# A nanobody against a putative quinol monooxygenase

An arginine, long and positively charged, stands out among the alanines and leucines of a helical patch on this putative quinol monooxygenase from Acetobacteraceae. The binder is a nanobody, numbered sequentially along its chain. All structures and binding outcomes here come from computer predictions, not measurements.

Target: MSRIALIVTFEVRPGCHAALLDLMRRHAAACLADEPGLERFDVLEAMDAAGRPDPLRLMLYEVFRDQAAREAHWAKPRHEATKAAFAPLIEGRSSQLCRLGPD

Starting binder: QVQLVETGGGLVQPGGSLRLSCTASGFTSSAAYSTWYRQAPGKQRELVAVIVDRVGITNYTDSVRGRFTISRDNTKNMVYLQMNSLKPEDTAVYYCNVFGSPSWGQGTQVTVSS

This is the structural model for those sequences.
Amino acid sequence: MSRIALIVTFEVRPGCHAALLDLMRRHAAACLADEPGLERFDVLEAMDAAGRPDPLRLMLYEVFRDQAAREAHWAKPRHEATKAAFAPLIEGRSSQLCRLGPD
Amino acid sequence: QVQLVETGGGLVQPGGSLRLSCTASGFTSSAAYSTWYRQAPGKQRELVAVIVDRVGITNYTDSVRGRFTISRDNTKNMVYLQMNSLKPEDTAVYYCNVFGSPSWGQGTQVTVSS
Repeated sequence: MSRIALIVTFEVRPGCHAALLDLMRRHAAACLADEPGLERFDVLEAMDAAGRPDPLRLMLYEVFRDQAAREAHWAKPRHEATKAAFAPLIEGRSSQLCRLGPD
Repeated sequence: QVQLVETGGGLVQPGGSLRLSCTASGFTSSAAYSTWYRQAPGKQRELVAVIVDRVGITNYTDSVRGRFTISRDNTKNMVYLQMNSLKPEDTAVYYCNVFGSPSWGQGTQVTVSS
């Protein structure tokens, strides 16, 4: 029914931006390949107004068909494994679950 | 599909060591990370260790931290788990996995008997 968006913000440990970016890009691609309810998974590199990168911040934009698709994504063994992999690369993480408007 | 073969398990006394090996094949690109899981009798499979393949950064479940070491040989597409100071509670079937593959190998039995 209503699509669900998840916005994730990472506080990246200094020196770990490239590793986290590579990990999350590969994770996003794998999720999109085998989770039919996952409609979008963008890995966003933060930048300032001049377009210069901020290597201490990385964001994710995920869109699920519905709440069941989000729960299925969270239940995948890949989700737990990816969290364990990125934990040493970050200093913090926050997320916001959002209802996405109609198409 | 990815095929996973685990070896190196066995029977060992408490305080002993074992080194597990995992061969992954059928993989068309380098893995982002590799993992070891274990499943004790009557319990769910649980994550034990992870290595981010290209950079070698590792993480472990608390019960094995300091005793187990995950490593990878990228040239041979091999993943290892060095298990030291083994305890009876480490008794389980150990499985490797790569980058969230839905396929599992047969696993390798580790038994730590007092």

Substitutions are always in the binder, and each mutant is built from and compared with the best design so far.

## The loops around target R26 and A85

What does S30R+R54D+N59M+F99G do? S30 (CDR1) hydrogen-bonds to target R26, N59 (CDR2) to the backbone of target A84, and F99 (CDR3) lies against target R26, H27 and A30. R54 has no steady partner.

Result: The mutant is far inferior by the score, with no reliable placement. Losing the ring and bringing a positive charge near target R26 are both plausible causes.

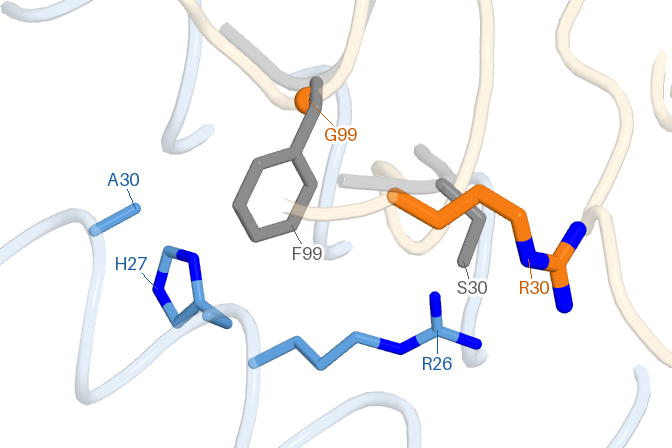
F99G and S30R by target R26, H27 and A30, with old side chains gray, new ones orange and target residues blue. The close-ups each come from a single predicted structure, whose polar contacts are dashed; the description keeps to bonds found in a majority of the models.

How does S30P+V55I+I57T+N59T fare? Besides the bonds from S30 and N59, this involves CDR2's V55, against target A19, and I57, against target P88 and L89.

Result: The score rates it inferior. Bonds to target R26 and A84 survive and I55 reaches target L89, but T57 loses that leucine and proline lacks serine's hydroxyl. No single cause stands out.

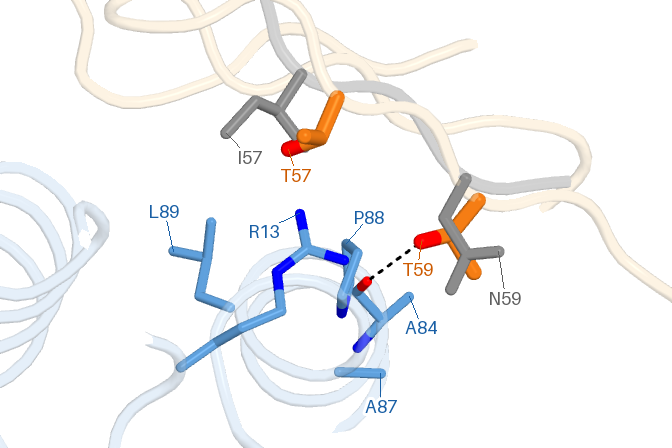
N59T and I57T near target A84, P88 and L89.

What about T35A+T58L+G100D? T35 grazes target A81, T58 grazes target P88, and G100 in CDR3 has no steady contact.

Result: It scores as far inferior, and its position is uncertain. The slight original contacts do not explain this.

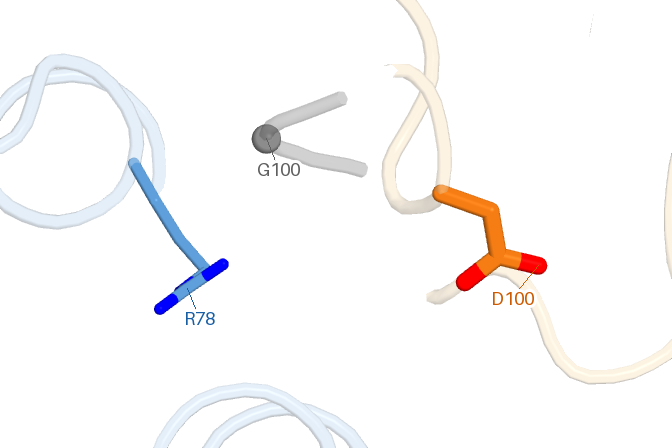
G100D, overlaid on the earlier pose, near target R78.

What follows from A32E+Y33D+V55M+N59I? In CDR1, A32 touches target R26, while Y33 nestles among target L23, A81, T82 and A85, hydrogen-bonding to T82. V55 meets target A19, and N59 bonds to target A84.

Result: No dependable complex emerges, and the score is far inferior. A short, charged aspartate probably suits the tyrosine's largely nonpolar pocket poorly.

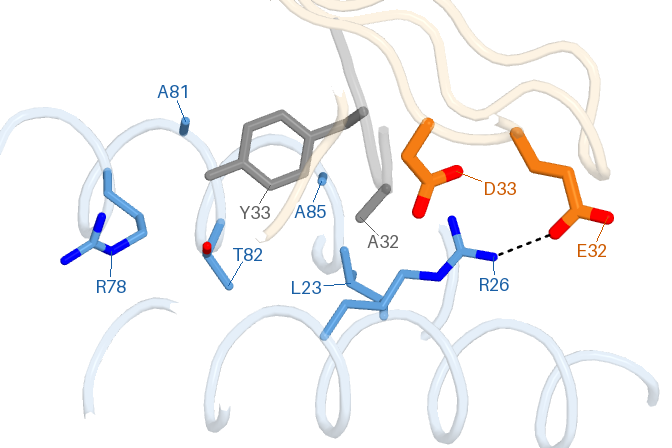
Y33D and A32E by target L23, R26 and T82.

How does V52A+G100R compare? V52 in CDR2 rests against target A85, and G100 has no steady partner.

Result: It is far inferior by the score and has no trustworthy pose. Lost nonpolar contact or a positive charge near target R78 could be responsible.

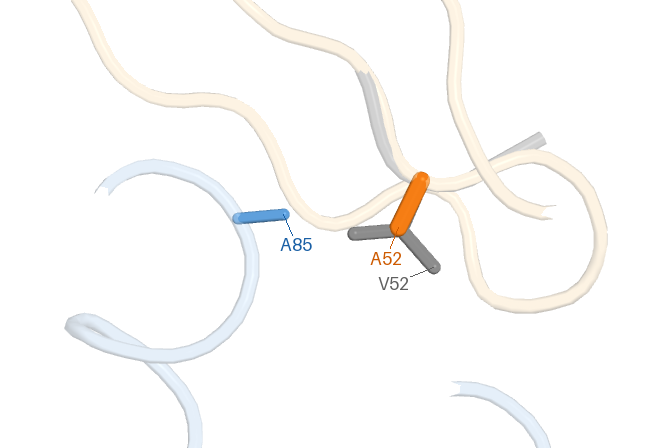
V52A, overlaid on the earlier pose, beside target A85.

What happens with S30F+A32L+Y33F+V52D? S30 and A32 contact target R26, Y33 bonds to target T82, and V52 touches target A85.

Result: This mutant is inferior by the score. L32 spreads over target R26, H27 and R78, and D52 forms a salt bridge with R26. However, F30 disengages, F33 cannot hydrogen-bond to target T82, and F99 leaves target R26 and H27. The new contacts seem not to repay the rearrangement.

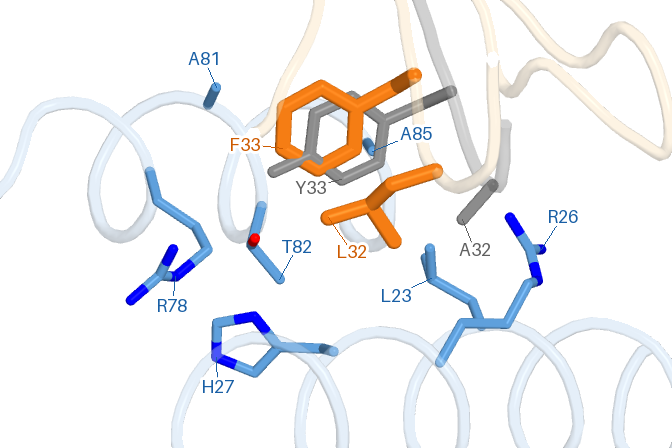
Y33F and A32L among target R26, H27, R78 and T82.

What does Y33R+F99L+G100L do? It replaces the ring bonded to target T82, the ring against target R26, H27 and A30, and the uninvolved glycine.

Result: The score is far inferior, with no reliable binding arrangement. Losing both aromatic surfaces is a likely reason.

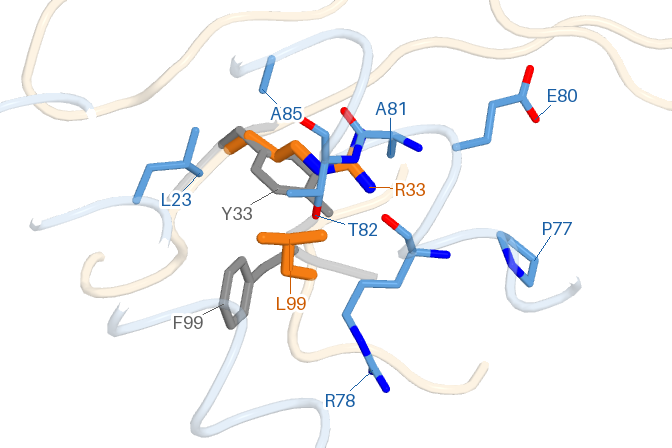
Y33R and F99L, overlaid on the earlier pose, near target L23, R78 and T82.

## The rim, from target D22 to R78

What comes of A32P+I57A+P102D? A32 touches target R26, I57 covers target P88 and L89, and P102 in CDR3 has no steady contact.

Result: The mutant is superior by the score and becomes the best design so far. P32 touches target L23 as well as R26, A57 keeps only target P88, and D102 has no steady partner. Proline may stiffen CDR1, though its contribution is not isolated.

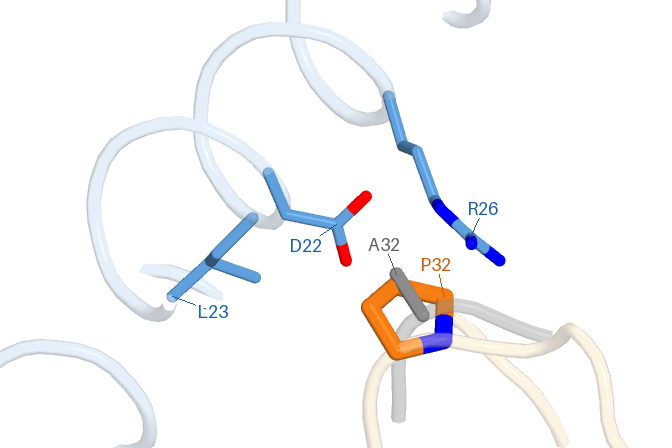
A32P beside target D22, L23 and R26.

How does T35S+G100N fare? T35 skims target A81, and G100 now skims target R78.

Result: It is comparable by the score and is not carried forward. S35 loses contact, while N100 touches target A30 and hydrogen-bonds to target R78. Position 100 can evidently accommodate this side chain.

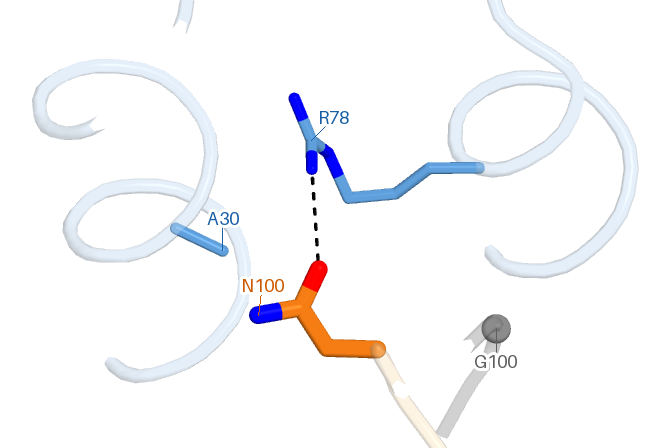
G100N near target A30 and R78, with the old binder overlaid on the new pose.

What about S30G+Y33W? S30 makes a backbone hydrogen bond with target R26, and Y33 sits in its pocket, bonded to target T82.

Result: By the score, it is far inferior. G30 only brushes target R26. W33 touches target L23, H27 and A85 but loses A81 and T82, suggesting that a larger ring cannot reproduce tyrosine's fit and hydrogen bonding.

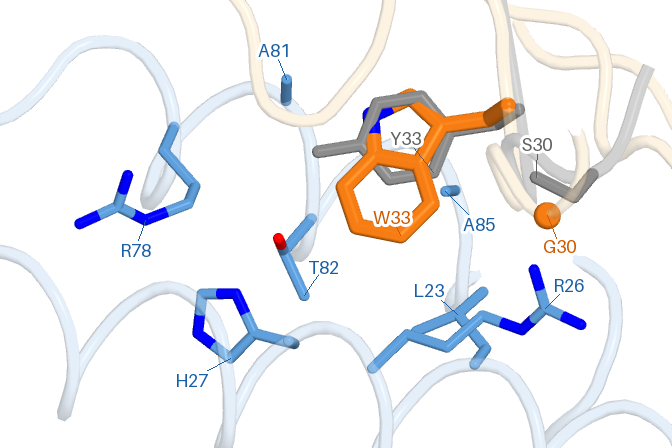
Y33W and S30G near target L23, R26, H27 and T82.

What does S30L+P32S+R54L+F99V do? S30, P32 and F99 all contact target R26. R54 in CDR2 forms a salt bridge with target D22, but also lies near the like charge of R26.

Result: The score judges it inferior. L30 keeps the backbone bond, S32 shifts to target D22 and L23, L54 grazes target A18 and A19, and V99 loses steady contact. Valine is probably too short to replace the ring.

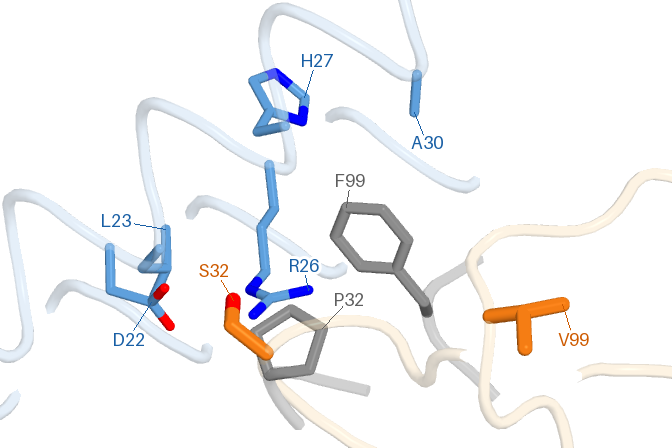
P32S and F99V near target D22, L23, R26 and H27.

How does S34D+R54S compare? S34 in CDR1 has no steady partner, while R54 is attracted to target D22 and close to target R26.

Result: Superior by the score, it becomes the best design so far. D34 makes no steady contact, and S54 only brushes target A19 and D22. Target R26 gains a backbone bond with binder A31 and a salt bridge with binder D53, and F99 reaches target R78. Relief of charge repulsion may help, though D34 could also contribute.

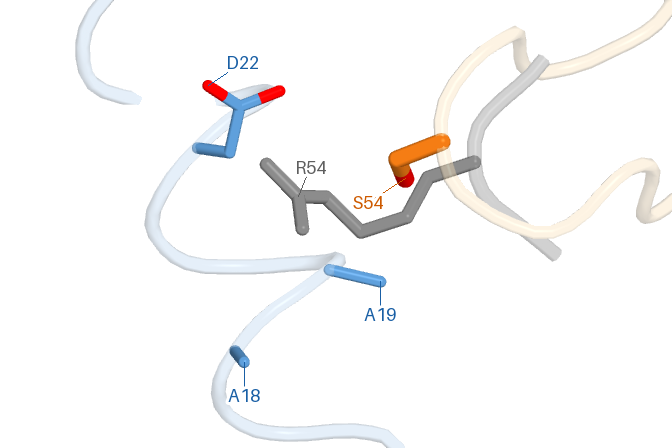
R54S beside target A18, A19 and D22.

What follows from V50L+D53H+G100Q+D102L? V50 in CDR2 covers target A84 and A85. D53 and D102 now form salt bridges with target R26 and K76 respectively, and G100 shares a backbone hydrogen bond with target R78.

Result: The score is far inferior. L50 adds target A81, but all three polar links vanish, and framework L47 leaves target E80. These losses may together outweigh the added nonpolar contact.

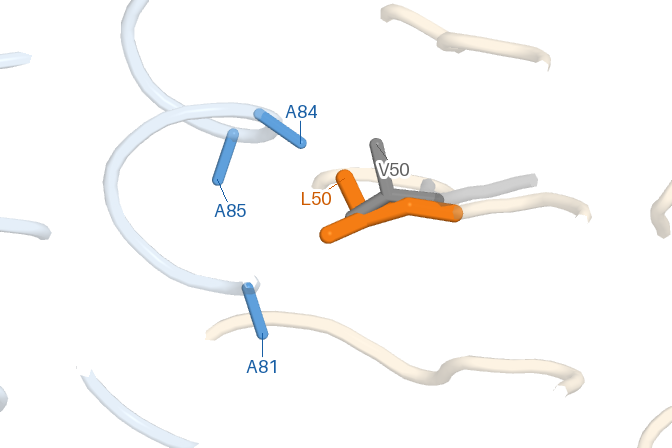
V50L against target A81, A84 and A85.

What happens with S29G+S30I+A31P+D53N? All four meet target R26: S29 lightly, S30 and A31 through backbone bonds, and D53 through a salt bridge. D53 also lies near the like charge of target D22.

Result: It is superior by the score and becomes the best design so far. I30 keeps its backbone bond, P31 grazes target R26, G29 and N53 have no steady contact, and F99 leaves target R78. The contacts do not explain the gain, though a reshaped CDR1 or less repulsion from target D22 might.

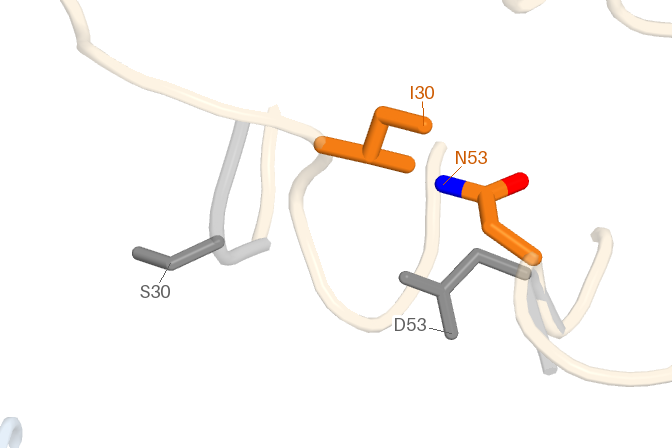
S30I and D53N, with the old binder overlaid on the new pose and no target residue close enough to draw.

## The aromatic contacts and the CDR2 edge

What does V55F+F99I do? V55 rests against target A19, and F99 against target R26, H27 and A30.

Result: The mutant scores as far inferior. F55 adds target C16 and L89, while I99 keeps target H27 and gains R78 but loses R26 and A30. A branched chain probably cannot span the surface that the flat ring covers.

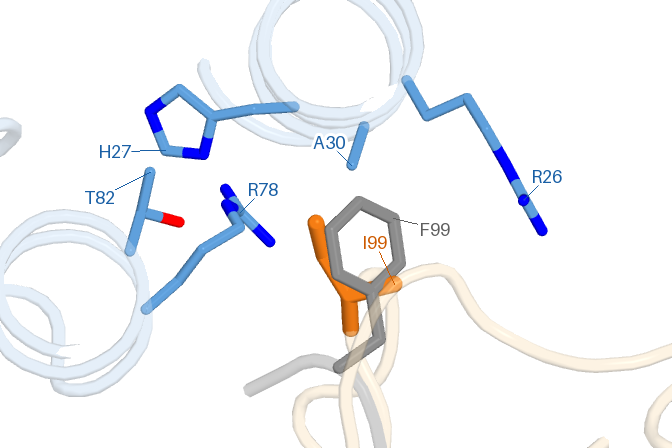
F99I among target R26, H27, A30 and R78.

How does I30F+Y33V fare? I30 has the backbone bond to target R26, and Y33 fills the pocket at target T82.

Result: The score places it as far inferior. F30 keeps the bond, but V33 touches only target A85. F99 shifts toward target L23 and T82 and away from A30, perhaps because valine leaves the pocket underfilled.

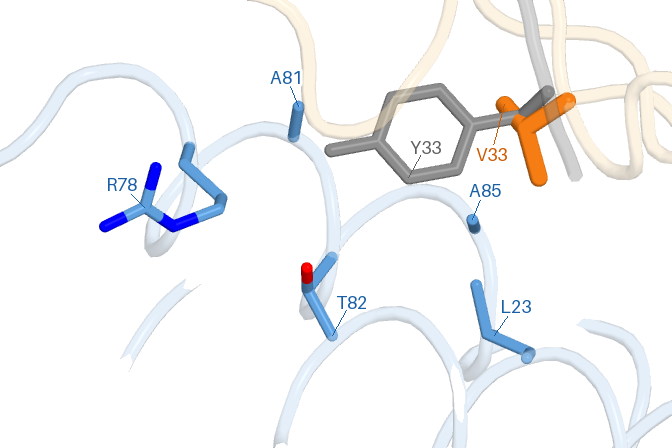
Y33V near target L23, A81, T82 and A85.

What about S54A+T58S+F99T+G100A? S54, T58 and G100 lightly touch target A19, P88 and R78 respectively, while F99 spans target R26, H27 and A30.

Result: It is far inferior by the score. A54 and A100 settle against their neighbours and S58 changes little, but T99 has no steady contact. The missing ring is again the likeliest cost.

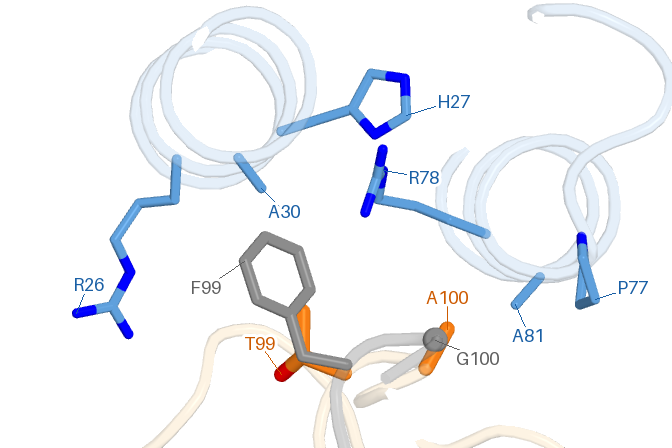
F99T and G100A near target R26, H27, A30 and R78.

What comes of P32W+S54W+G100Q? P32 lies against target R26, while S54 and G100 skim target A19 and R78.

Result: No credible pose is found, and the score is far inferior. Two bulky tryptophans may crowd the target helix.

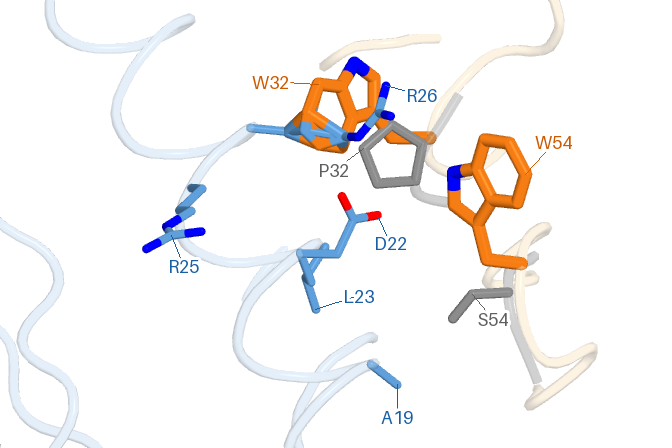
P32W and S54W near target A19, D22, L23 and R26.

How does P31M+V55A+N59S compare? P31 grazes target R26, V55 covers target A19, and N59 hydrogen-bonds to the backbone of target A84.

Result: By the score, it is inferior. M31 still grazes target R26, A55 only brushes target A19 and L89, and S59 loses the hydrogen bond. The shorter side chains probably lack the reach.

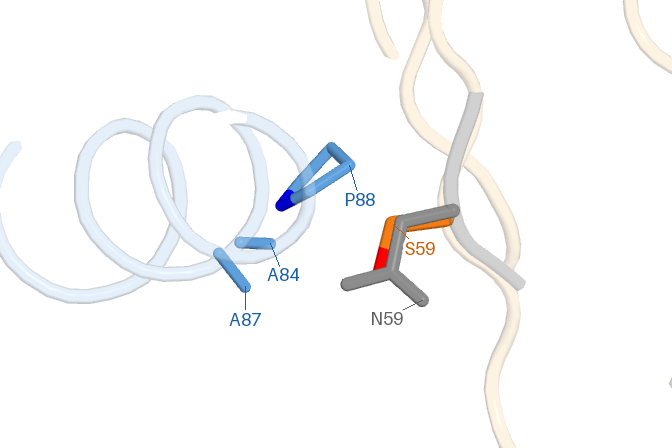
N59S near target A84, A87 and P88.

## The whole interface

The best design overall combines A32P+I57A+P102D, S34D+R54S and S29G+S30I+A31P+D53N. It is far superior to the start by the score, and its interface is predicted with confidence.

Final binder: QVQLVETGGGLVQPGGSLRLSCTASGFTGIPPYDTWYRQAPGKQRELVAVIVNSVGATNYTDSVRGRFTISRDNTKNMVYLQMNSLKPEDTAVYYCNVFGSDSWGQGTQVTVSS

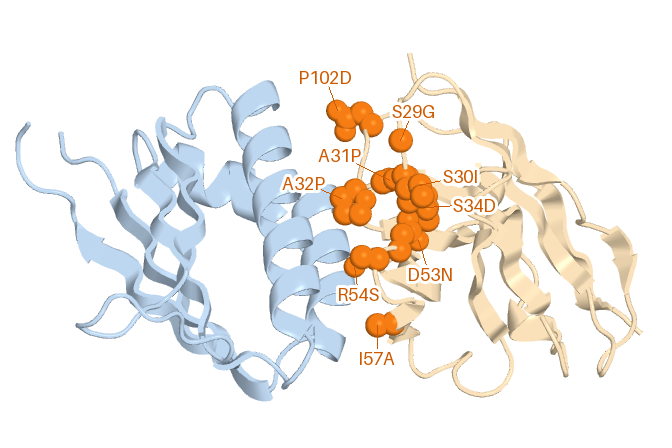
The final complex, with the target pale blue, the binder pale orange and side chains that differ from the start as orange spheres.

The predictions favor two aromatic anchors on the binder: Y33, among target L23, A81, T82 and A85 and hydrogen-bonded to T82, and F99, across target R26, H27 and A30. Every mutant replacing either is inferior, although all carry other substitutions too.

Around them, the predictions favor compact nonpolar side chains: V50 and V52 over target A85, V55 against target A19, and A57 against target P88. N59 supplies a hydrogen bond to the backbone of target A84. Target R26 is met by P32 and a backbone bond from position 30, and a salt bridge to it appears dispensable. Small or neutral polar residues seem to suit binder positions 53 and 54, near the opposite charges of target D22 and R26.

For predicted binding, avoid exchanging the anchors or shortening N59, and be wary of bulk at binder positions 32 and 54 or of long or charged side chains at 100. Extra contacts at the rim do not appear to make up for a lost anchor.